Editing a nanobody against a BrnT family toxin

Target, a BrnT family toxin from Desulfovibrionaceae: MRFEFDTNKSHANRTKHGIDFIEIQALWDDPDLLVIPAKTEDEPRFLAIGRIAGKHWSVVITFRGQAVRIISARRSRKNEVLLYEG

Starting nanobody, numbered sequentially along the chain: QVQLVESGGGLVQAGGSLRLSCAASRRTISRYVMAWFRQAPGKEREFVAKISSSGSRITYGDSVKGRFTISRDNAEYLVYLQMDSLKPEDTAVYYCAALPYDFGGRIEEYADYWGQGTQVTVSS

Structure prediction before any mutation:
Amino acid sequence: MRFEFDTNKSHANRTKHGIDFIEIQALWDDPDLLVIPAKTEDEPRFLAIGRIAGKHWSVVITFRGQAVRIISARRSRKNEVLLYEG
Amino acid sequence: QVQLVESGGGLVQAGGSLRLSCAASRRTISRYVMAWFRQAPGKEREFVAKISSSGSRITYGDSVKGRFTISRDNAEYLVYLQMDSLKPEDTAVYYCAALPYDFGGRIEEYADYWGQGTQVTVSS
């Protein structure tokens, strides 16, 4: 799996949300990772919802060929956890 | 490169049952979300069921809930669709598909691999 991201945005994300875009890549080890469309006008974006060490994270991504571009990452909101858990 | 081969289709009377199988050529399929789709003549392809790579999350299309059961055997690279209480409306070619993620919404466009399909015909 190949990942792309802006390094400055990764650093800012760690400051704001407590995780950078290298650390969040562990979410892709979740066999139950849920990917849902996000509202967009331009390039299609998706919300990836999964678990790392028992905690739920939500990641805004887009697809670039075979690579995943990470745009932002944060702890999942209650409604996102409910979607993930069913 | 993964190949998917469906089997178990055939002719059955309404109210009957069939079990479809989807065999994968590679063990890497165990990392995929597996799905069944169907297409009747002159109609768009319809989502039937999907099962997460671990088997823990299962989703059915509204038209088959309570009648169809999806399952998987990752050790044997197999996915099953048990079809009970069959109706003539279930007549279609059934396709197995492999998706890299559990996508919400319209998921057929995200499949990496498709089988060739197996015909199911339900007579009244």

None of these binders has been made or assayed, so every structure and binding effect below is a prediction.

Round 1. R57H reduces predicted binding. The binder's Arg57, in CDR2, lies against the target's Asp32 and hydrogen-bonds to the backbone at Asp32 and Tyr84. Histidine is shorter and mostly neutral, so it probably cannot span both sites, though the variant's placement is too uncertain to tell.

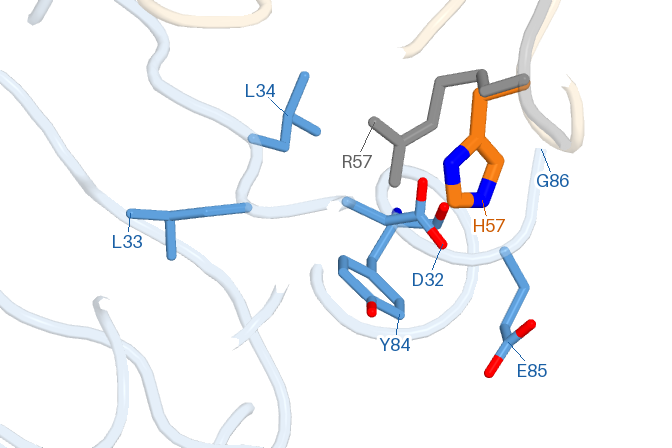
R57H near the target's Asp32, Leu34 and Tyr84, with the old side chain gray, the new one orange and target residues blue. Only one of the repeated predictions is pictured each time, with dashes for its possible hydrogen bonds; some don't hold up in repeat predictions, and the text doesn't count them.

Round 2. With R57P+F103M, predicted affinity decreases sharply, and no reliable complex emerges. Proline has none of Arg57's hydrogen-bond donors, while methionine replaces a CDR3 ring that rests on the target's Val35 and Phe63. Either edit could contribute.

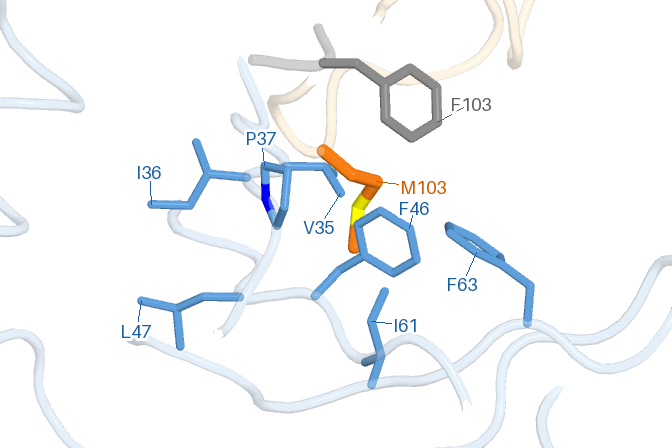
F103M, with the variant laid onto the earlier design's pose, near the target's Val35, Phe46 and Phe63.

Round 3. Predicted binding is reduced by R57K+D102E. Both edits preserve charge, yet the binding mode becomes uncertain. Lysine lacks arginine's flat, multi-donor tip, and glutamate lengthens a CDR3 residue that sits against the target's Leu34 and pairs backbone to backbone with its Val35. Charge alone appears insufficient at one or both positions.

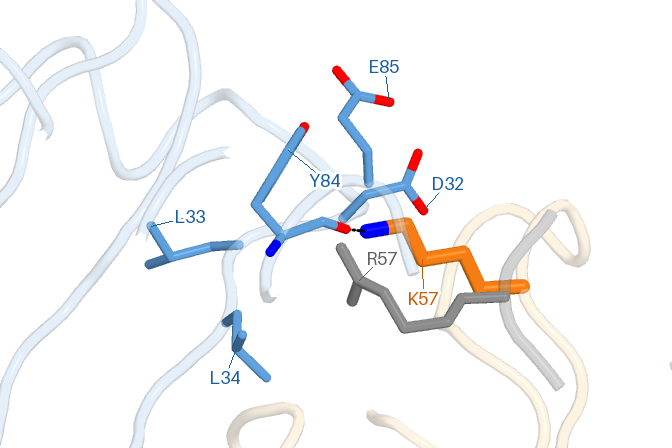
R57K near the target's Asp32, Leu34 and Tyr84.

Round 4. S53V+F103I leaves predicted binding essentially unchanged. In CDR2, Val53 trades serine's hydrogen bond to the backbone of the target's Pro31 for nonpolar contact with that residue. Ile103 keeps the target's Val35 and meets its Phe46 instead of Phe63, while the binder's Tyr101 loses some packing. The exchanges seem to balance, and the starting design stays.

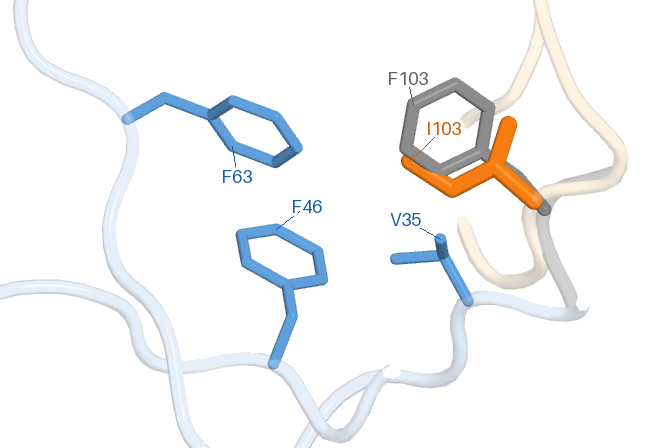
F103I beside the target's Val35, Phe46 and Phe63.

Round 5. S52D+Y110Q decreases predicted affinity and leaves the complex poorly defined. The binder's Ser52, in CDR2, hydrogen-bonds to the target's Asp32, so aspartate here would bring two negative charges together. Glutamine also removes the CDR3 ring resting on the target's Phe46. The two effects cannot be separated.

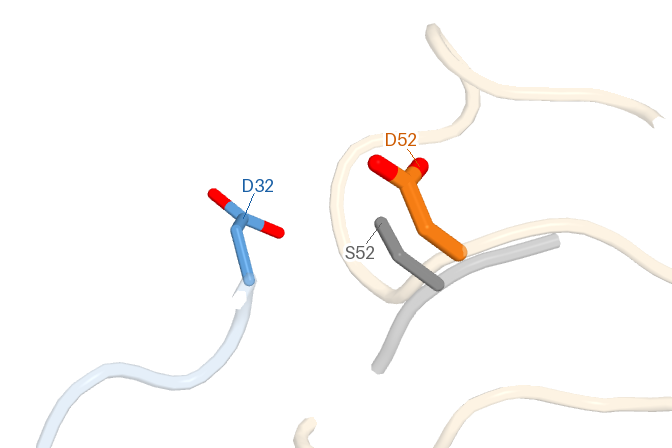
S52D near the target's Asp32.

Round 6. S56R+G105E improves predicted binding and becomes the best design so far. In CDR2, Ser56's hydrogen bond to the target's Asp32 gives way to a glancing arginine contact. CDR3 position 105 has no stable partner before or after, and the binder's Gly104 loses its backbone bond to the target's Val35. A positive charge near Asp32 may help, but the contacts do not explain the gain.

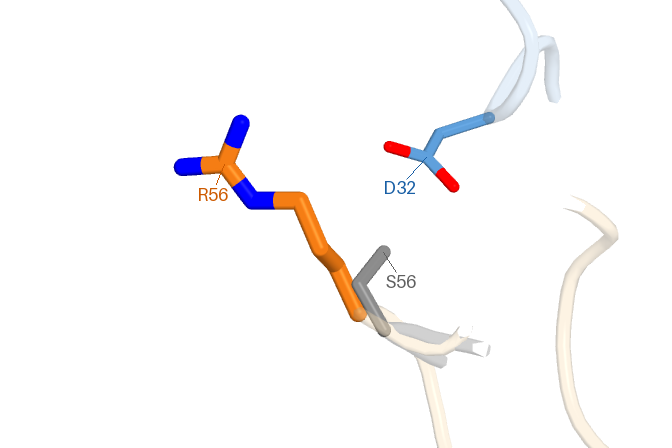
S56R beside the target's Asp32.

Round 7. Predicted affinity increases with G104Y, which is carried forward. Glycine at this CDR3 position only brushes the target's strand from Leu34 to Ile36. Tyrosine restores the backbone hydrogen bond to Val35 and lays its ring against the target's Ile36 and Leu83, while the binder's Arg57 gains contact with Leu34. The side chain probably both covers nonpolar surface and steadies the loop.

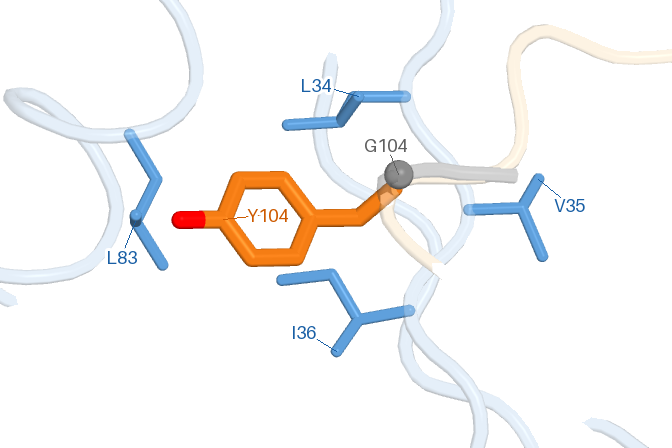
G104Y among the target's Leu34, Val35, Ile36 and Leu83.

Round 8. Y110L reduces predicted binding. Leucine fails to hold tyrosine's contact with the target's Phe46. Elsewhere the changes look favorable: the binder's Arg56 leaves the like-charged target Arg51 and bonds to the target's Tyr84 and Glu85, and the binder's Tyr101 hydrogen-bonds to the target's Trp28. The lost ring contact may matter, but these mixed changes do not settle the cause.

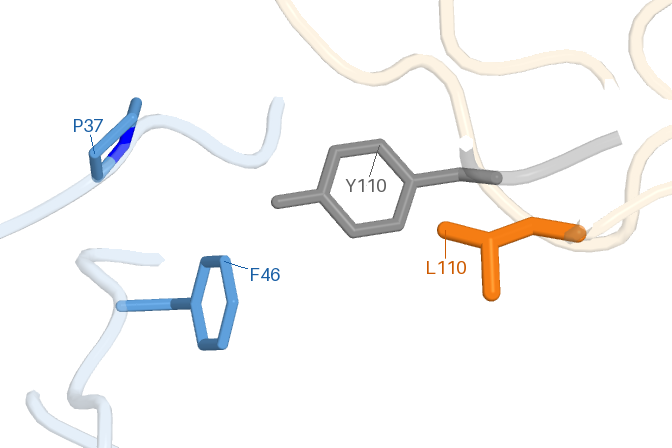
Y110L near the target's Pro37 and Phe46.

Round 9. R106P makes no real difference to predicted binding and is not kept. The binder's Arg106, in CDR3, only grazes the target's Pro37, and proline makes no lasting contact. There seems to be little to lose at this edge of the interface.

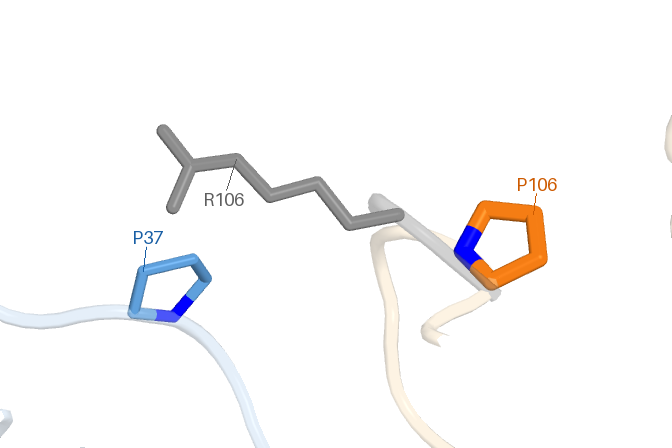
R106P near the target's Pro37.

Round 10. Predicted affinity decreases steeply with Y101I. The binder's Tyr101, in CDR3, covers a hydrophobic patch formed by the target's Trp28, Leu33, Val35 and Phe63. Isoleucine reaches only Val35, and the binder's Tyr110 also slips off the target's Phe46. The patch appears to need the breadth of a ring, beyond simple hydrophobicity.

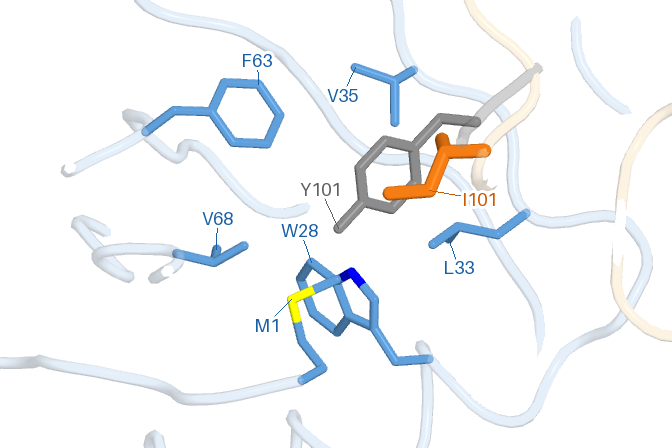
Y101I among the target's Trp28, Leu33, Val35 and Phe63.

Round 11. R57G+D102S greatly reduces predicted binding, and the nanobody has no dependable placement. Glycine removes the side chain that links the target's Asp32, Leu34 and Tyr84, while serine shortens the other binder residue lying on Leu34. As position 57 changes too, the cost of replacing Asp102 remains unknown.

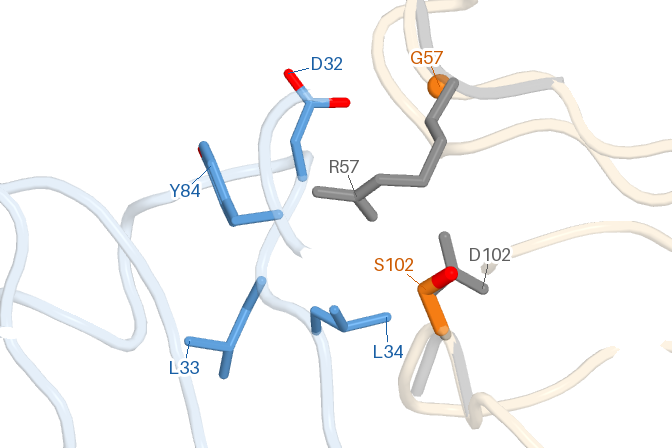
R57G+D102S near the target's Asp32, Leu34 and Tyr84.

Round 12. Under Y110I, predicted binding is about unchanged, so the binder keeps Tyr110. Like leucine, isoleucine loses the target's Phe46, and the binder's Tyr101 gains a hydrogen bond to the target's Trp28. Losing Phe46 therefore cannot by itself explain round 8, and the contacts leave the difference between the two isomers unexplained.

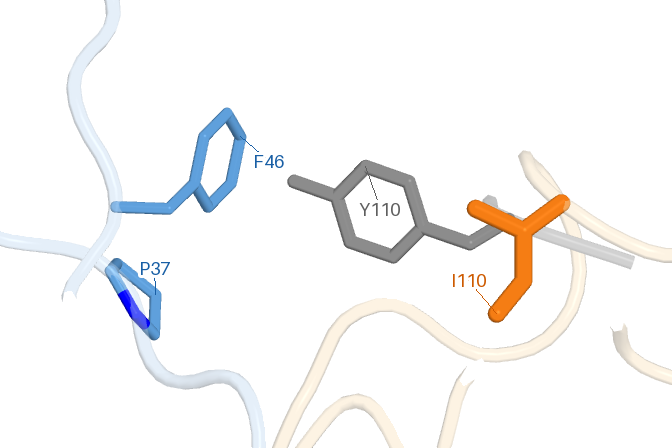
Y110I near the target's Pro37 and Phe46.

Round 13. S54T+Y104L has no clear effect on predicted affinity and is set aside. In CDR2, threonine preserves serine's contact with the target's Pro31 and its hydrogen bond to Asp32. Leu104 retains the backbone bond to the target's Val35 and the packing on Ile36, but misses Leu83. This suggests that position 104 can work without an aromatic ring.

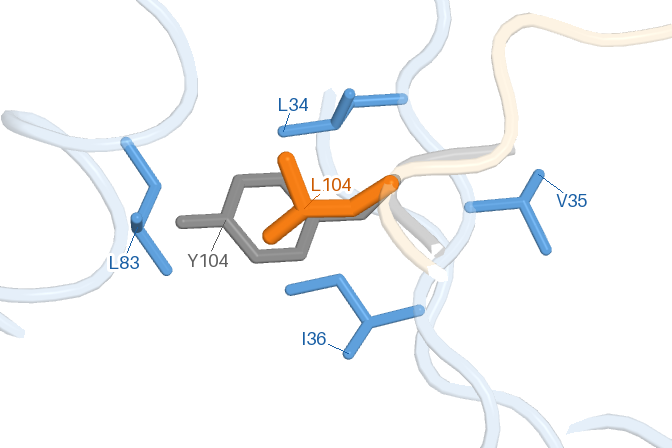
Y104L among the target's Val35, Ile36 and Leu83.

Round 14. A large decrease in predicted affinity follows S52H+R106F, with no trustworthy pose. Histidine may be too bulky where the binder's Ser52 meets the target's Asp32, and phenylalanine adds a ring near the target's Pro37. Position 106 tolerates proline, which casts suspicion on His52 without isolating it.

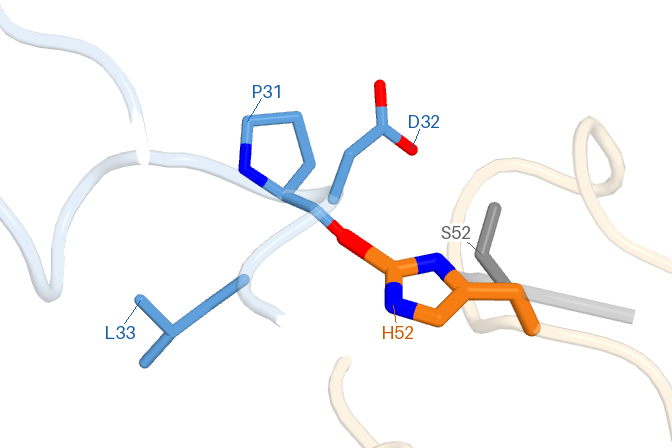
S52H near the target's Pro31, Asp32 and Leu33.

Round 15. P100K greatly improves predicted binding, giving a new best design so far. The binder's Pro100, in CDR3, has no stable target contact, and lysine merely skims the target's Met1 and Gln66. The binder's Tyr104 gains the target's Leu34, and its Arg56 moves clear of the target's Arg51. These changes seem small for such a gain; removing proline's backbone constraint may let the loop settle better.

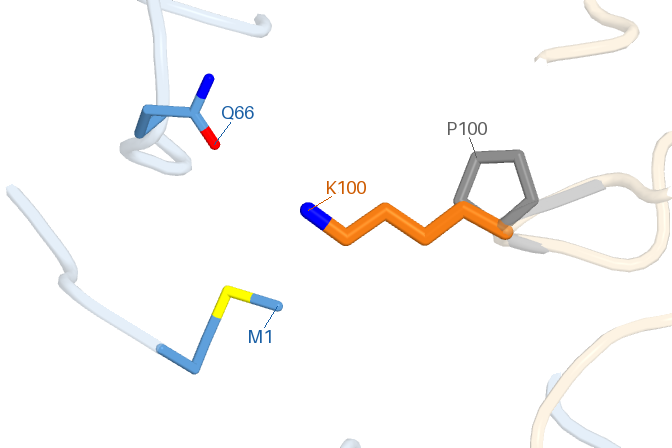
P100K near the target's Met1 and Gln66.

Round 16. With L99G, predicted binding is strongly reduced. Neither residue holds a target contact, yet the effects spread along CDR3: Tyr104 loses its backbone bond to the target's Val35, and Glu105 and Tyr110 both leave the target's Pro37. Leu99 probably supports the loop's shape, which flexible glycine cannot do.

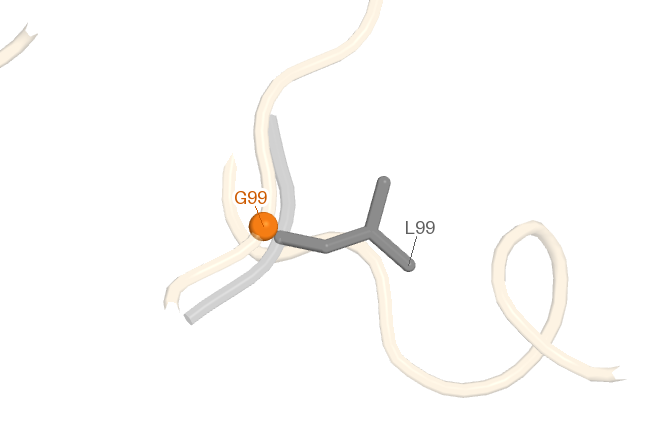
L99G, with no target residue close enough to be drawn.

Round 17. R56L+K100I sharply decreases predicted affinity. In the best design so far, the binder's Arg56 packs against the target's Asp32 and forms a salt bridge with it, which uncharged leucine cannot replace. Ile100 loses lysine's light contacts, the binder's Arg106 and Tyr110 come off the target's Pro37, and Tyr110 also loses Phe46. Both the missing charge and a shifted CDR3 are plausible causes.

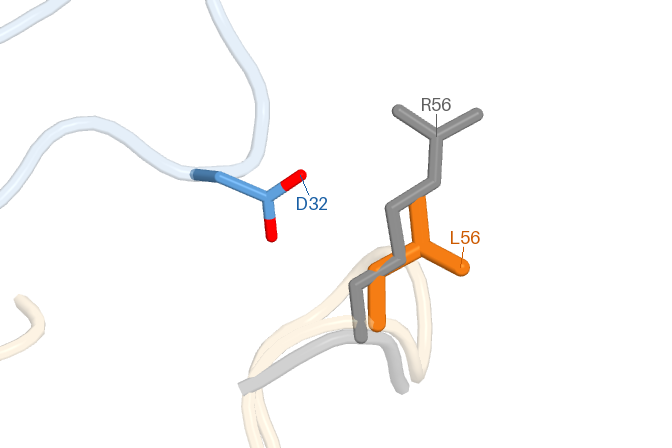
R56L beside the target's Asp32.

Round 18. Predicted binding is much reduced by R57F. Phenylalanine still lies on the target's Asp32, but loses Leu34 and cannot hydrogen-bond to the backbone at Asp32 and Tyr84. The binder's Arg56 also stops packing on Asp32. Every replacement tried at position 57 fits a need for arginine's reach and hydrogen-bonding tip.

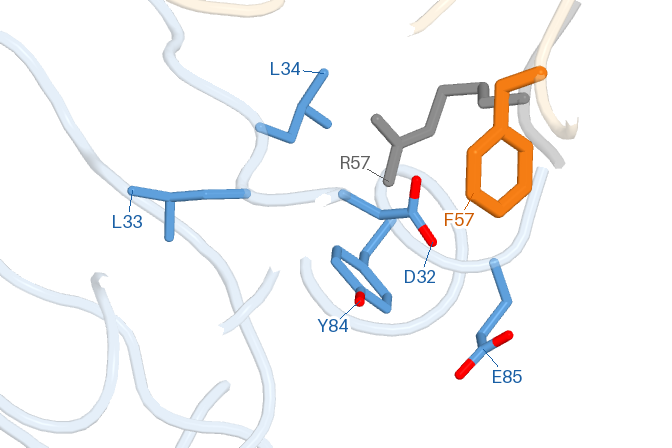
R57F among the target's Asp32, Leu34 and Tyr84.

Round 19. V33A+E105D increases predicted affinity and is kept. The binder's position 33, in CDR1, has no stable target contact either way, and Asp105 touches the target's Pro37 less than glutamate does. Meanwhile, the binder's Arg56 gains hydrogen bonds to the target backbone at Tyr84 and Glu85, and its Phe103 gains Pro37, although its Arg57 and Tyr104 each lose some packing. The benefit appears indirect and cannot be assigned to one edit.

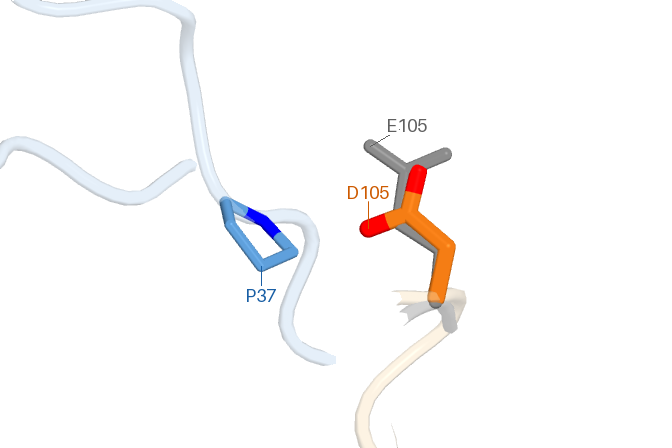
E105D beside the target's Pro37.

The best design overall carries V33A+S56R+P100K+G104Y+G105D. Its predicted binding is greatly improved over the start, and its interface is modelled with confidence.

Final nanobody: QVQLVESGGGLVQAGGSLRLSCAASRRTISRYAMAWFRQAPGKEREFVAKISSSGRRITYGDSVKGRFTISRDNAEYLVYLQMDSLKPEDTAVYYCAALKYDFYDRIEEYADYWGQGTQVTVSS

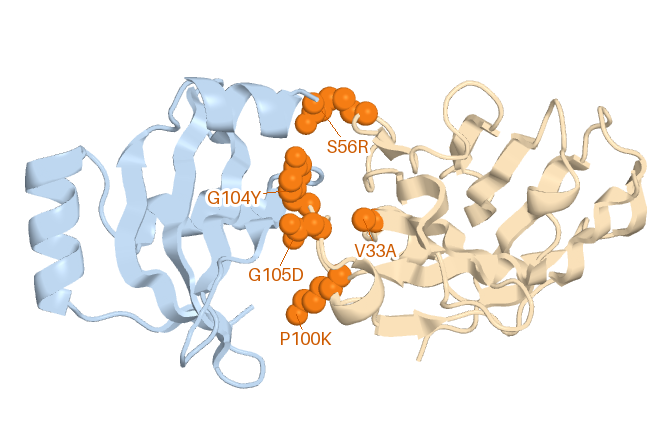
The whole final complex, with the target pale blue, the binder pale orange and side chains that differ from the start as orange spheres.

Against this target, the predictions favor a polar CDR2 gathered around the target's Asp32. Small hydroxyl side chains at binder positions 52 and 54 hydrogen-bond to it, Arg56 forms salt bridges with it and the target's Glu85, and Arg57 ties together the target backbone at Asp32 and Tyr84. Avoid replacing Arg57. Acidic or bulky residues at 52 and leucine at 56 also look unfavorable, though they appear only in paired edits.

In CDR3, the predictions favor backbone pairing of positions 102 and 104 with the target's Val35, flanked by hydrophobic side chains. Keep the broad ring of Tyr101 on the target's Trp28, Leu33, Val35 and Phe63. Position 103 suits a nonpolar residue on Val35, and 104 suits tyrosine or leucine on Ile36. Tyr110 covers the target's Pro37 and Phe46; isoleucine is tolerated there, but leucine is disfavored. Finally, positions with little target contact still matter: the predictions favor keeping Leu99, avoiding glycine there, and placing lysine rather than proline at 100.